# Side-chain swaps in a minibinder designed against SoxR

A binder to this site on SoxR, a redox-sensitive transcriptional activator from Pseudomonadota, had to meet two kinds of chemistry: nonpolar side chains exposed along helices, and charged groups that are costly to strip of water. The design examined here was a 66-residue minibinder with two helices.

Target sequence: MHLKIGEISARTGVSLATLRFYESKGLIHAERDASGHRVFLRSAIRRVSFILIAQQLGFSLRRIQAVLSTLPDHRTPTIQDWAKLSAEFSVDIDRRITDLERMKSALTGCMRCGCLSLEHCTLYNAEDHAAQLGPGPHLE

Starting binder: SEAVLRFYDREFQRTGQLLRRTLQAVVASGSPRDRARLRRRASRLARLFIFIFMMGDAVEDDEDAQ

Here is the predicted structure of the unmutated complex.
Amino acid sequence: MHLKIGEISARTGVSLATLRFYESKGLIHAERDASGHRVFLRSAIRRVSFILIAQQLGFSLRRIQAVLSTLPDHRTPTIQDWAKLSAEFSVDIDRRITDLERMKSALTGCMRCGCLSLEHCTLYNAEDHAAQLGPGPHLE
Amino acid sequence: SEAVLRFYDREFQRTGQLLRRTLQAVVASGSPRDRARLRRRASRLARLFIFIFMMGDAVEDDEDAQ
Repeated sequence: MHLKIGEISARTGVSLATLRFYESKGLIHAERDASGHRVFLRSAIRRVSFILIAQQLGFSLRRIQAVLSTLPDHRTPTIQDWAKLSAEFSVDIDRRITDLERMKSALTGCMRCGCLSLEHCTLYNAEDHAAQLGPGPHLE
Repeated sequence: SEAVLRFYDREFQRTGQLLRRTLQAVVASGSPRDRARLRRRASRLARLFIFIFMMGDAVEDDEDAQ
């Protein structure tokens, strides 16, 4: 089953310009129909969604392509295939979380050391422990 | 079938968005307890995200092969 680029855009919410950029980087592949129009396998919906979400998570396009290249080639994935890929992706996610935590700690430390008035205000608020808790796991 | 594929597409998108929001919430977290909880949730979502991705591939390959 093949879809045109506009159908991919509608199904994924990704702009036509971004889809063309992904194709130019080799992240997704188009074929040509009998009329010479660009068409994509239906599986491109899932690949584009993966690329978009992984970019939003902070992964480089190079790393995203590396992850996509480890998928089983033309065979049903085994539980071992899933275990391997999910373990590798989980390590990447953990690394990203650690980097974000390190970055936040550096910013917090900088505020304590460099801005005495901000440090004063932070001490007023910091005793609440969770005052800056965002929209975390309230989703269900 | 198409219904199964749409189910996997929907769950993949939903799980991916939950993972993204969870990661963003780690940055916004003000408490070590909440941060630890959010890290564990992100790990579970990451595994589920990959599982749904691969299951969608398996269904797609089945449909395309024969």

All structures and outcomes came from computational predictions of the interface, and none was measured. Each mutant was made from and compared with the best design so far, called the parent. Swaps always refer to binder residues.

## 1. p.Leu5Gln

Leu5, in the first helix, lay against target Arg42. Introduced into this binder, p.Leu5Gln was predicted to be neutral for binding and was not kept. Glutamine retained that contact and hydrogen-bonded to target Arg46, perhaps gaining little because water could supply a similar bond.

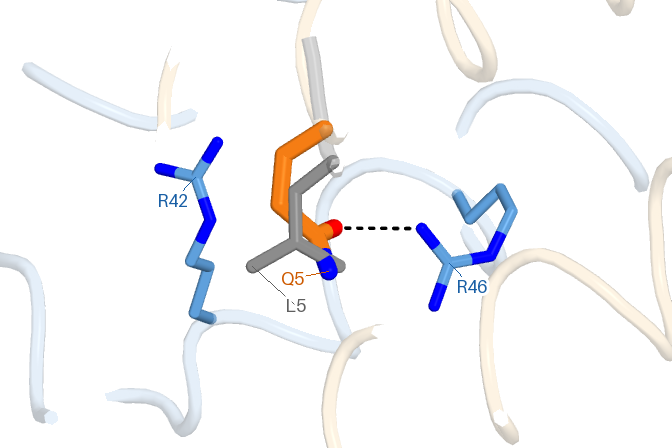
The p.Leu5Gln site, with the old side chain in gray, the new one in orange, and target Arg42 and Arg46 in blue. Here and below, any dashes link polar atoms that lie close in one sampled model; the text follows the consensus of the predictions, so the two can differ.

## 2. p.Arg6Trp

Arg6 sat near the like charge of target Arg11. For the binder carrying p.Arg6Trp, modelled association was on par with the parent, which stayed in place. Tryptophan found no lasting target contact, and the repulsion it removed was probably minor.

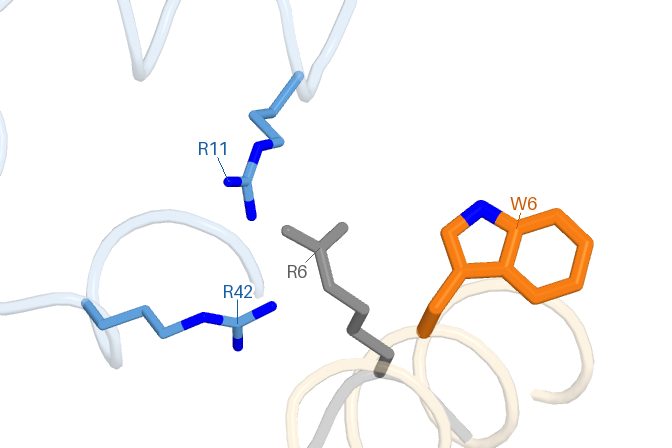
The p.Arg6Trp swap with target Arg11 and Arg42.

## 3. p.Leu5Tyr

Tyrosine replaced the leucine beside target Arg42. Compared with the parent, p.Leu5Tyr was predicted to preserve affinity and was set aside. The ring still met Arg42, although binder Asp9 lost its salt bridges and binder Asp57 switched from target Arg46 to Arg47. Position 5 appeared to accept varied chemistry.

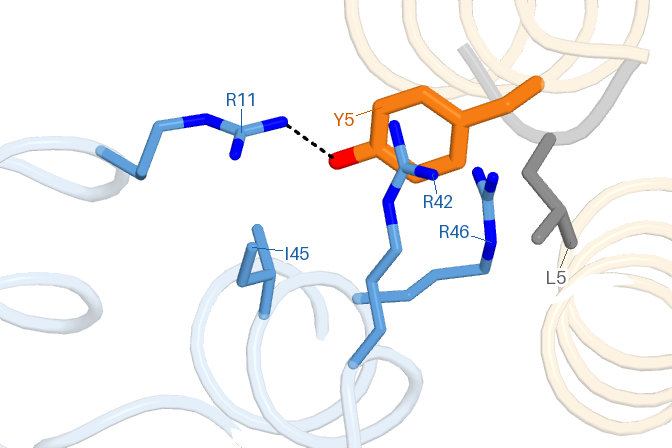
The p.Leu5Tyr swap with target Arg11, Arg42, Ile45 and Arg46.

## 4. p.Arg14Ser + p.Arg37Leu + p.Phe49His

Neither arginine made a persistent target contact, whereas Phe49, in the second helix, nestled among target Phe50, Ile53 and Phe89. Predicted binding with these swaps worsened, and the parent stood. The mutant could not be placed reliably on the target. A polar histidine in that nonpolar cluster was a plausible cause, but was never tested alone.

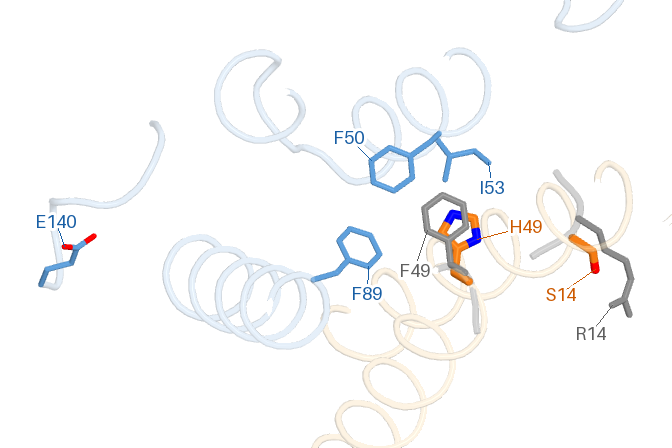
The p.Phe49His and p.Arg14Ser swaps with target Phe50, Ile53, Phe89 and Glu140.

## 5. p.Leu5Trp + p.Leu38Asn + p.Ile50Trp

Leu5 touched target Arg42, Leu38 had no steady target partner, and Ile50 fitted against target Trp82, Leu85, Ser86 and Phe89. Together, the swaps were a large setback for computed binding and were dropped. No dependable bound arrangement emerged. Tryptophan may have crowded position 50, or Asn38 may have destabilized the binder's helix; the effects could not be separated.

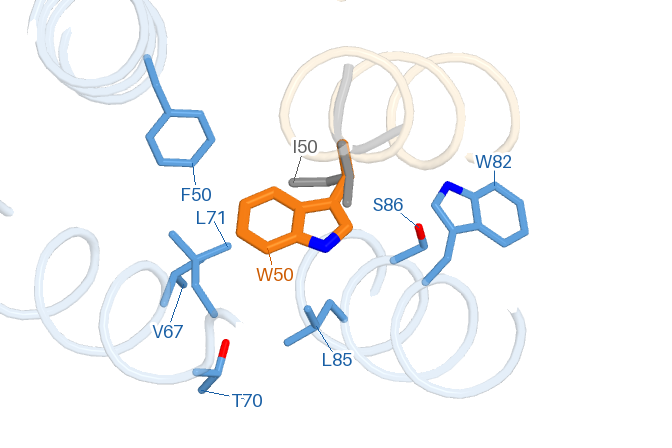
The p.Ile50Trp swap with target Phe50, Leu71, Trp82, Leu85 and Ser86.

## 6. p.Arg47Tyr

Arg47 only grazed target Trp82, Ser86 and Ser90. With p.Arg47Tyr, predicted association matched that of the parent, which was retained. Tyrosine settled against all three residues, suggesting that closer contact here offered little net benefit.

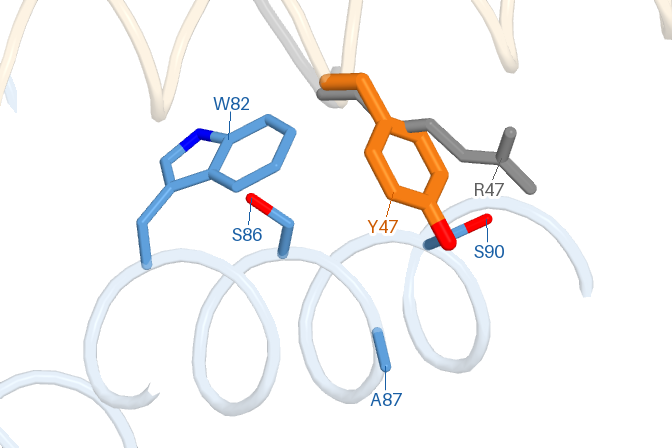
The p.Arg47Tyr swap with target Trp82, Ser86, Ala87 and Ser90.

## 7. p.Arg20Ile

Arg20, in the first helix, lay along target Gln56 and Leu57 and hydrogen-bonded to Gln56. Compared with the parent, p.Arg20Ile was predicted to enhance affinity greatly, and this mutant became the parent.

Isoleucine gave up the hydrogen bond but kept both neighbors and added target Ile53. Elsewhere, binder Val26 met target Ile97, and binder Arg39 formed a salt bridge with target Asp94. A compact hydrocarbon probably suited this largely nonpolar patch better than a flexible, charged side chain.

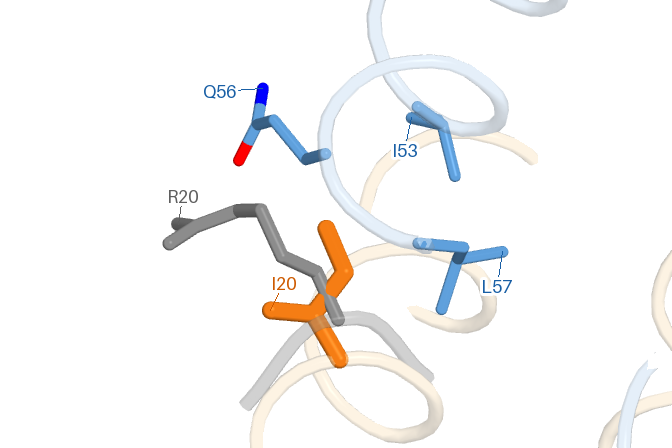
The p.Arg20Ile swap with target Ile53, Gln56 and Leu57.

## 8. p.Glu2Tyr + p.Met54His + p.Gly56Gln

Glu2 formed salt bridges with target Arg11 and Arg42, Met54 rested on target Pro77, Asp81 and Trp82, and the Gly56 backbone hydrogen-bonded to target Arg46. Modelled binding with these swaps worsened sharply, and they were discarded. The bound geometry was uncertain, so contacts could not explain the result. Lost charge pairing, poorer nonpolar packing and added bulk at position 56 were all possible contributors.

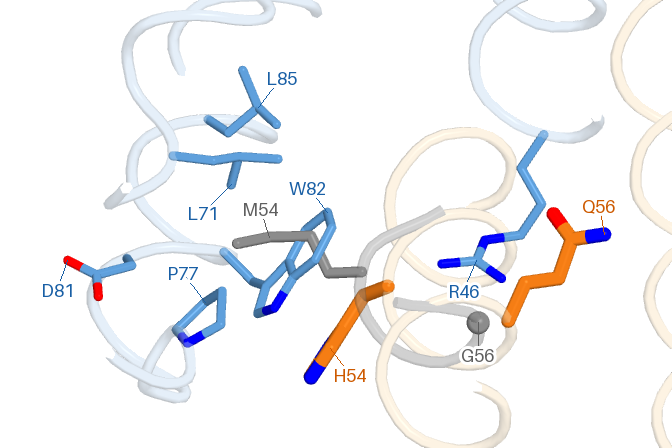
The p.Met54His and p.Gly56Gln swaps with target Arg46, Pro77, Asp81 and Trp82.

## 9. p.Ile20Trp

Ile20 contacted target Ile53, Gln56 and Leu57. Introduced into this binder, p.Ile20Trp was a predicted setback for binding, so isoleucine stayed. Tryptophan kept Gln56 and Leu57 but missed Ile53, and binder Leu23 parted from target Leu100. Since arginine had also missed Ile53, fitting against that residue seemed more important than size.

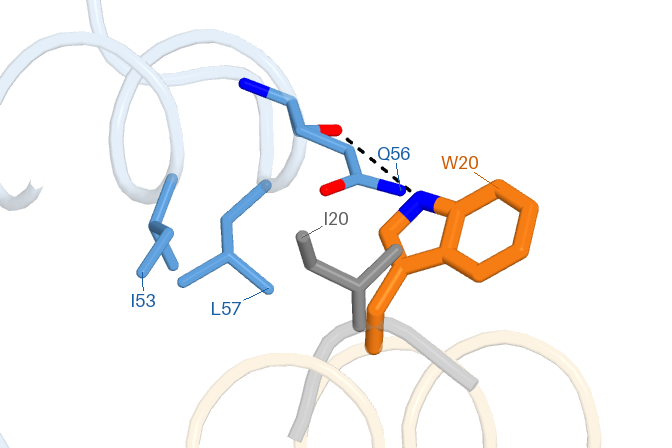
The p.Ile20Trp swap with target Ile53, Gln56 and Leu57.

## 10. p.Leu23Val

Leu23, in the first helix, touched target Leu57, Ile97 and Leu100. For the binder carrying p.Leu23Val, computed association was favored over the parent, and the swap was carried forward. Valine retained Leu57 and Ile97, while binder Met54 gained target Leu85 and binder Phe53 lost target Leu68. The shorter side chain may have let the helices seat more comfortably, though the contacts gave no clear explanation.

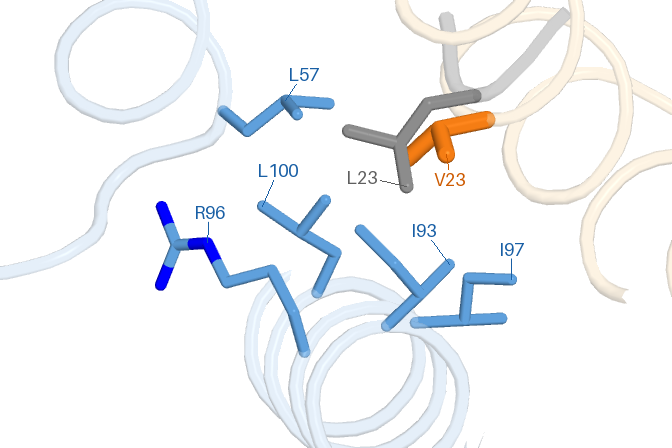
The p.Leu23Val swap with target Leu57, Ile93, Arg96, Ile97 and Leu100.

## 11. p.Asp9Asn + p.Phe53Glu + p.Asp64Pro

Asp9 formed salt bridges with target Arg11, Arg42 and Arg46. Phe53 lay against target Arg46, Arg47, Phe50 and Leu71, and Asp64 brushed target Met1. Compared with the parent, the combination was predicted to reduce affinity greatly and was not kept.

Asn9 held only target Arg46, through packing and a hydrogen bond, and Pro64 made no steady contact. Glu53 paired with target Arg46 and Arg47 but lost Phe50. Its new salt bridges apparently could not offset the combined loss of an aromatic ring and the charge at position 9, although no swap was isolated.

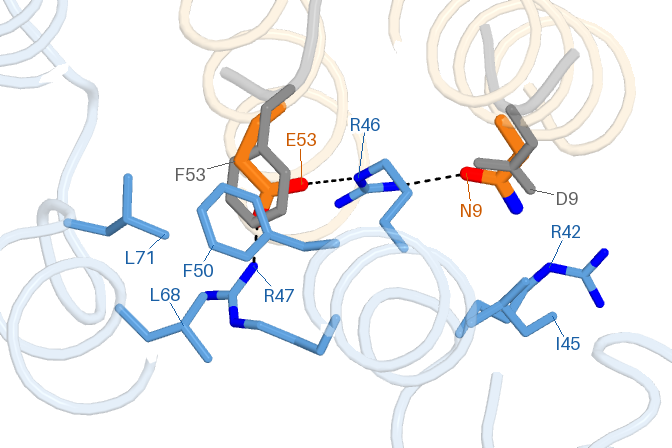
The p.Phe53Glu and p.Asp9Asn swaps with target Arg42, Arg46, Arg47, Phe50 and Leu71.

## 12. p.Phe12Ile

Phe12, in the first helix, rested on target Ser49 and Phe50. Predicted binding with p.Phe12Ile held, and the parent was unchanged. Isoleucine only skimmed these residues and target Arg46. New contacts elsewhere, including a hydrogen bond from binder Gln13 to target Ser49, may have compensated.

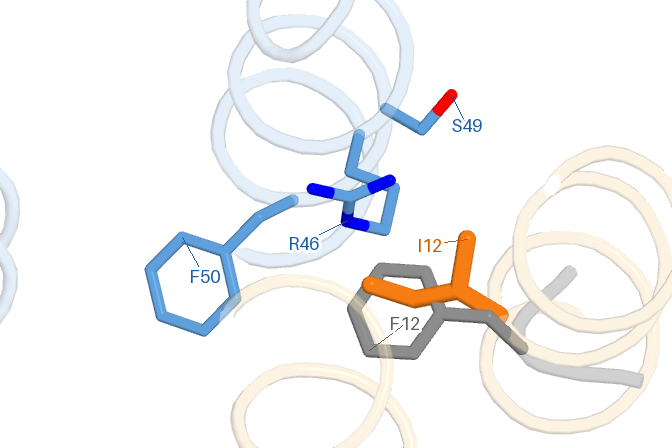
The p.Phe12Ile swap with target Arg46, Ser49 and Phe50.

## 13. p.Gly56Leu

Gly56, in the second helix, made a backbone hydrogen bond with target Arg46. In this binder, p.Gly56Leu was a setback for modelled binding, and glycine remained. Leucine leaned on Arg46 without that bond, while binder Glu2 lost target Arg11 and binder Leu5 lost target Arg42. The extra bulk may have shifted the binder along the arginine-rich surface.

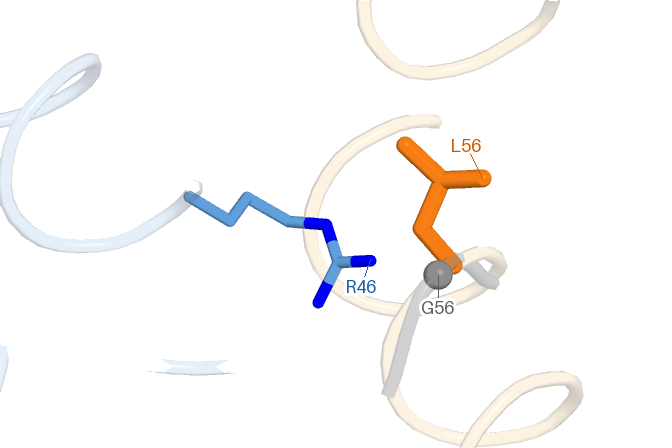
The p.Gly56Leu swap with target Arg46.

## 14. p.Phe12Ile + p.Gln13Pro + p.Asp61Ala

Phe12 lay on target Ser49 and Phe50. Gln13 made glancing contact with target Ser49 and Ile53, as did Asp61 with target Arg75 and Thr76. With all three swaps, predicted association was favored over the parent, which this mutant replaced.

Ile12 met target Arg46 and Ser49, Pro13 remained peripheral, and Ala61 settled on target Thr76. Binder Gln17 gained target Ile53 and binder Asp57 gained target Pro77, while some second-helix contacts were lost. Because p.Phe12Ile alone had been neutral, the gain probably required one or both of its companions. Proline may have bent the first helix, or alanine may have eased the approach to the target loop.

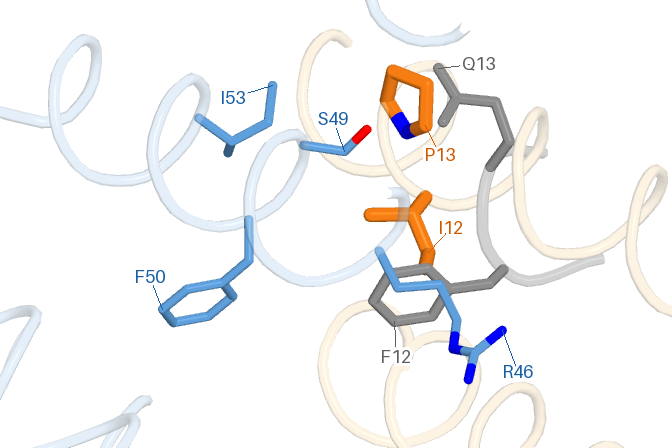
The p.Phe12Ile and p.Gln13Pro swaps with target Arg46, Ser49, Phe50 and Ile53.

## 15. p.Ile12Trp

Ile12 contacted target Arg46 and Ser49. Compared with the parent, p.Ile12Trp was predicted to reduce affinity greatly and was dropped. Tryptophan added target Phe50, but binder Glu2 and Leu5 both lost target Arg42. Larger than either phenylalanine or isoleucine, it may have levered the start of the helix away from the target.

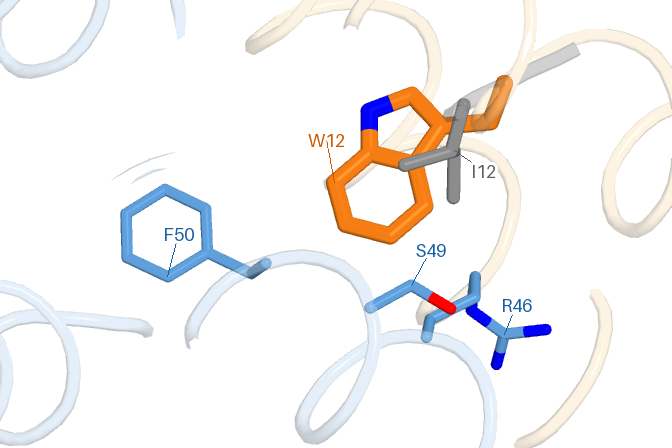
The p.Ile12Trp swap with target Arg46, Ser49 and Phe50.

## 16. p.Arg21Met

Arg21, in the first helix, had no persistent target partner. Computed binding with p.Arg21Met held, and the parent was retained. Methionine likewise found no partner, consistent with a position outside the interface.

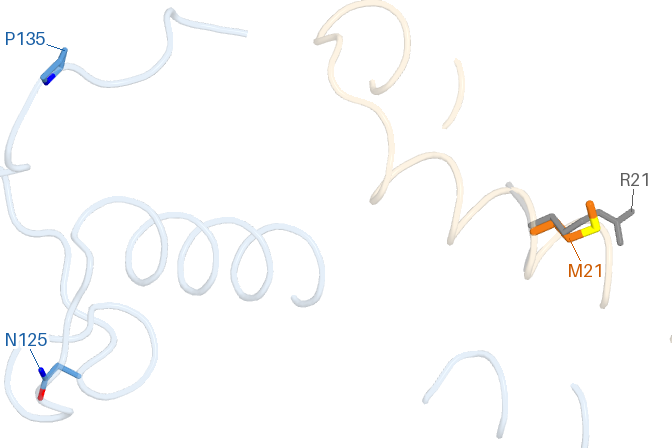
The p.Arg21Met swap with target Asn125 and Pro135.

## The resulting design and the preferences of the site

Mutant 14 was the best overall, carrying p.Phe12Ile + p.Gln13Pro + p.Arg20Ile + p.Leu23Val + p.Asp61Ala. Its predicted binding was far better than that of the starting binder, and its interface was modelled with confidence.

Final binder: SEAVLRFYDREIPRTGQLLIRTVQAVVASGSPRDRARLRRRASRLARLFIFIFMMGDAVEADEDAQ

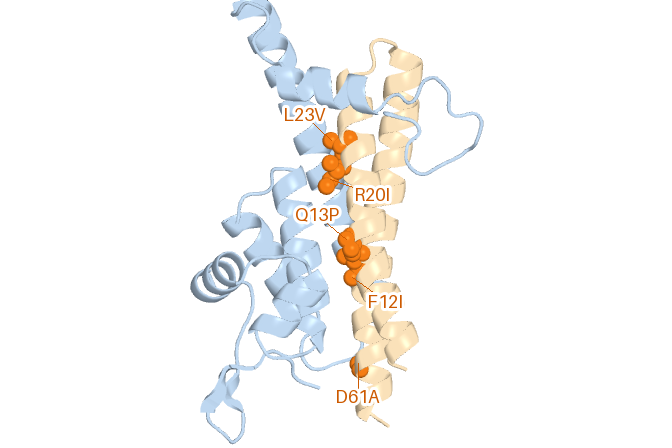
The whole final complex, with the target in pale blue, the binder in pale orange, and side chains that differ from the start as orange spheres.

On the first helix, the predictions favored compact, branched nonpolar side chains: binder Ile20 against target Ile53, Gln56 and Leu57, and binder Val23 against target Leu57 and Ile97. Position 12 accepted phenylalanine or isoleucine, and Pro13 and Ala61 were supported only as a set with Ile12. On the second helix, the favored designs kept hydrophobic Phe49, Ile50, Phe53 and Met54 over the target surface around Phe50, Trp82 and Phe89. Acidic binder residues Glu2, Asp9, Asp57 and Glu60 met the target's arginine cluster, while binder Arg39 paired with target Asp94 and Glu101.

The single swaps at binder positions 5, 6, 21 and 47 made little predicted difference. The predictions favored avoiding tryptophan at positions 12 and 20 and keeping glycine at 56. Less certainly, because these swaps came only in combinations, they also argued against polar residues at 49, 53 and 54, extra bulk at 50, and loss of the acids at 2 and 9.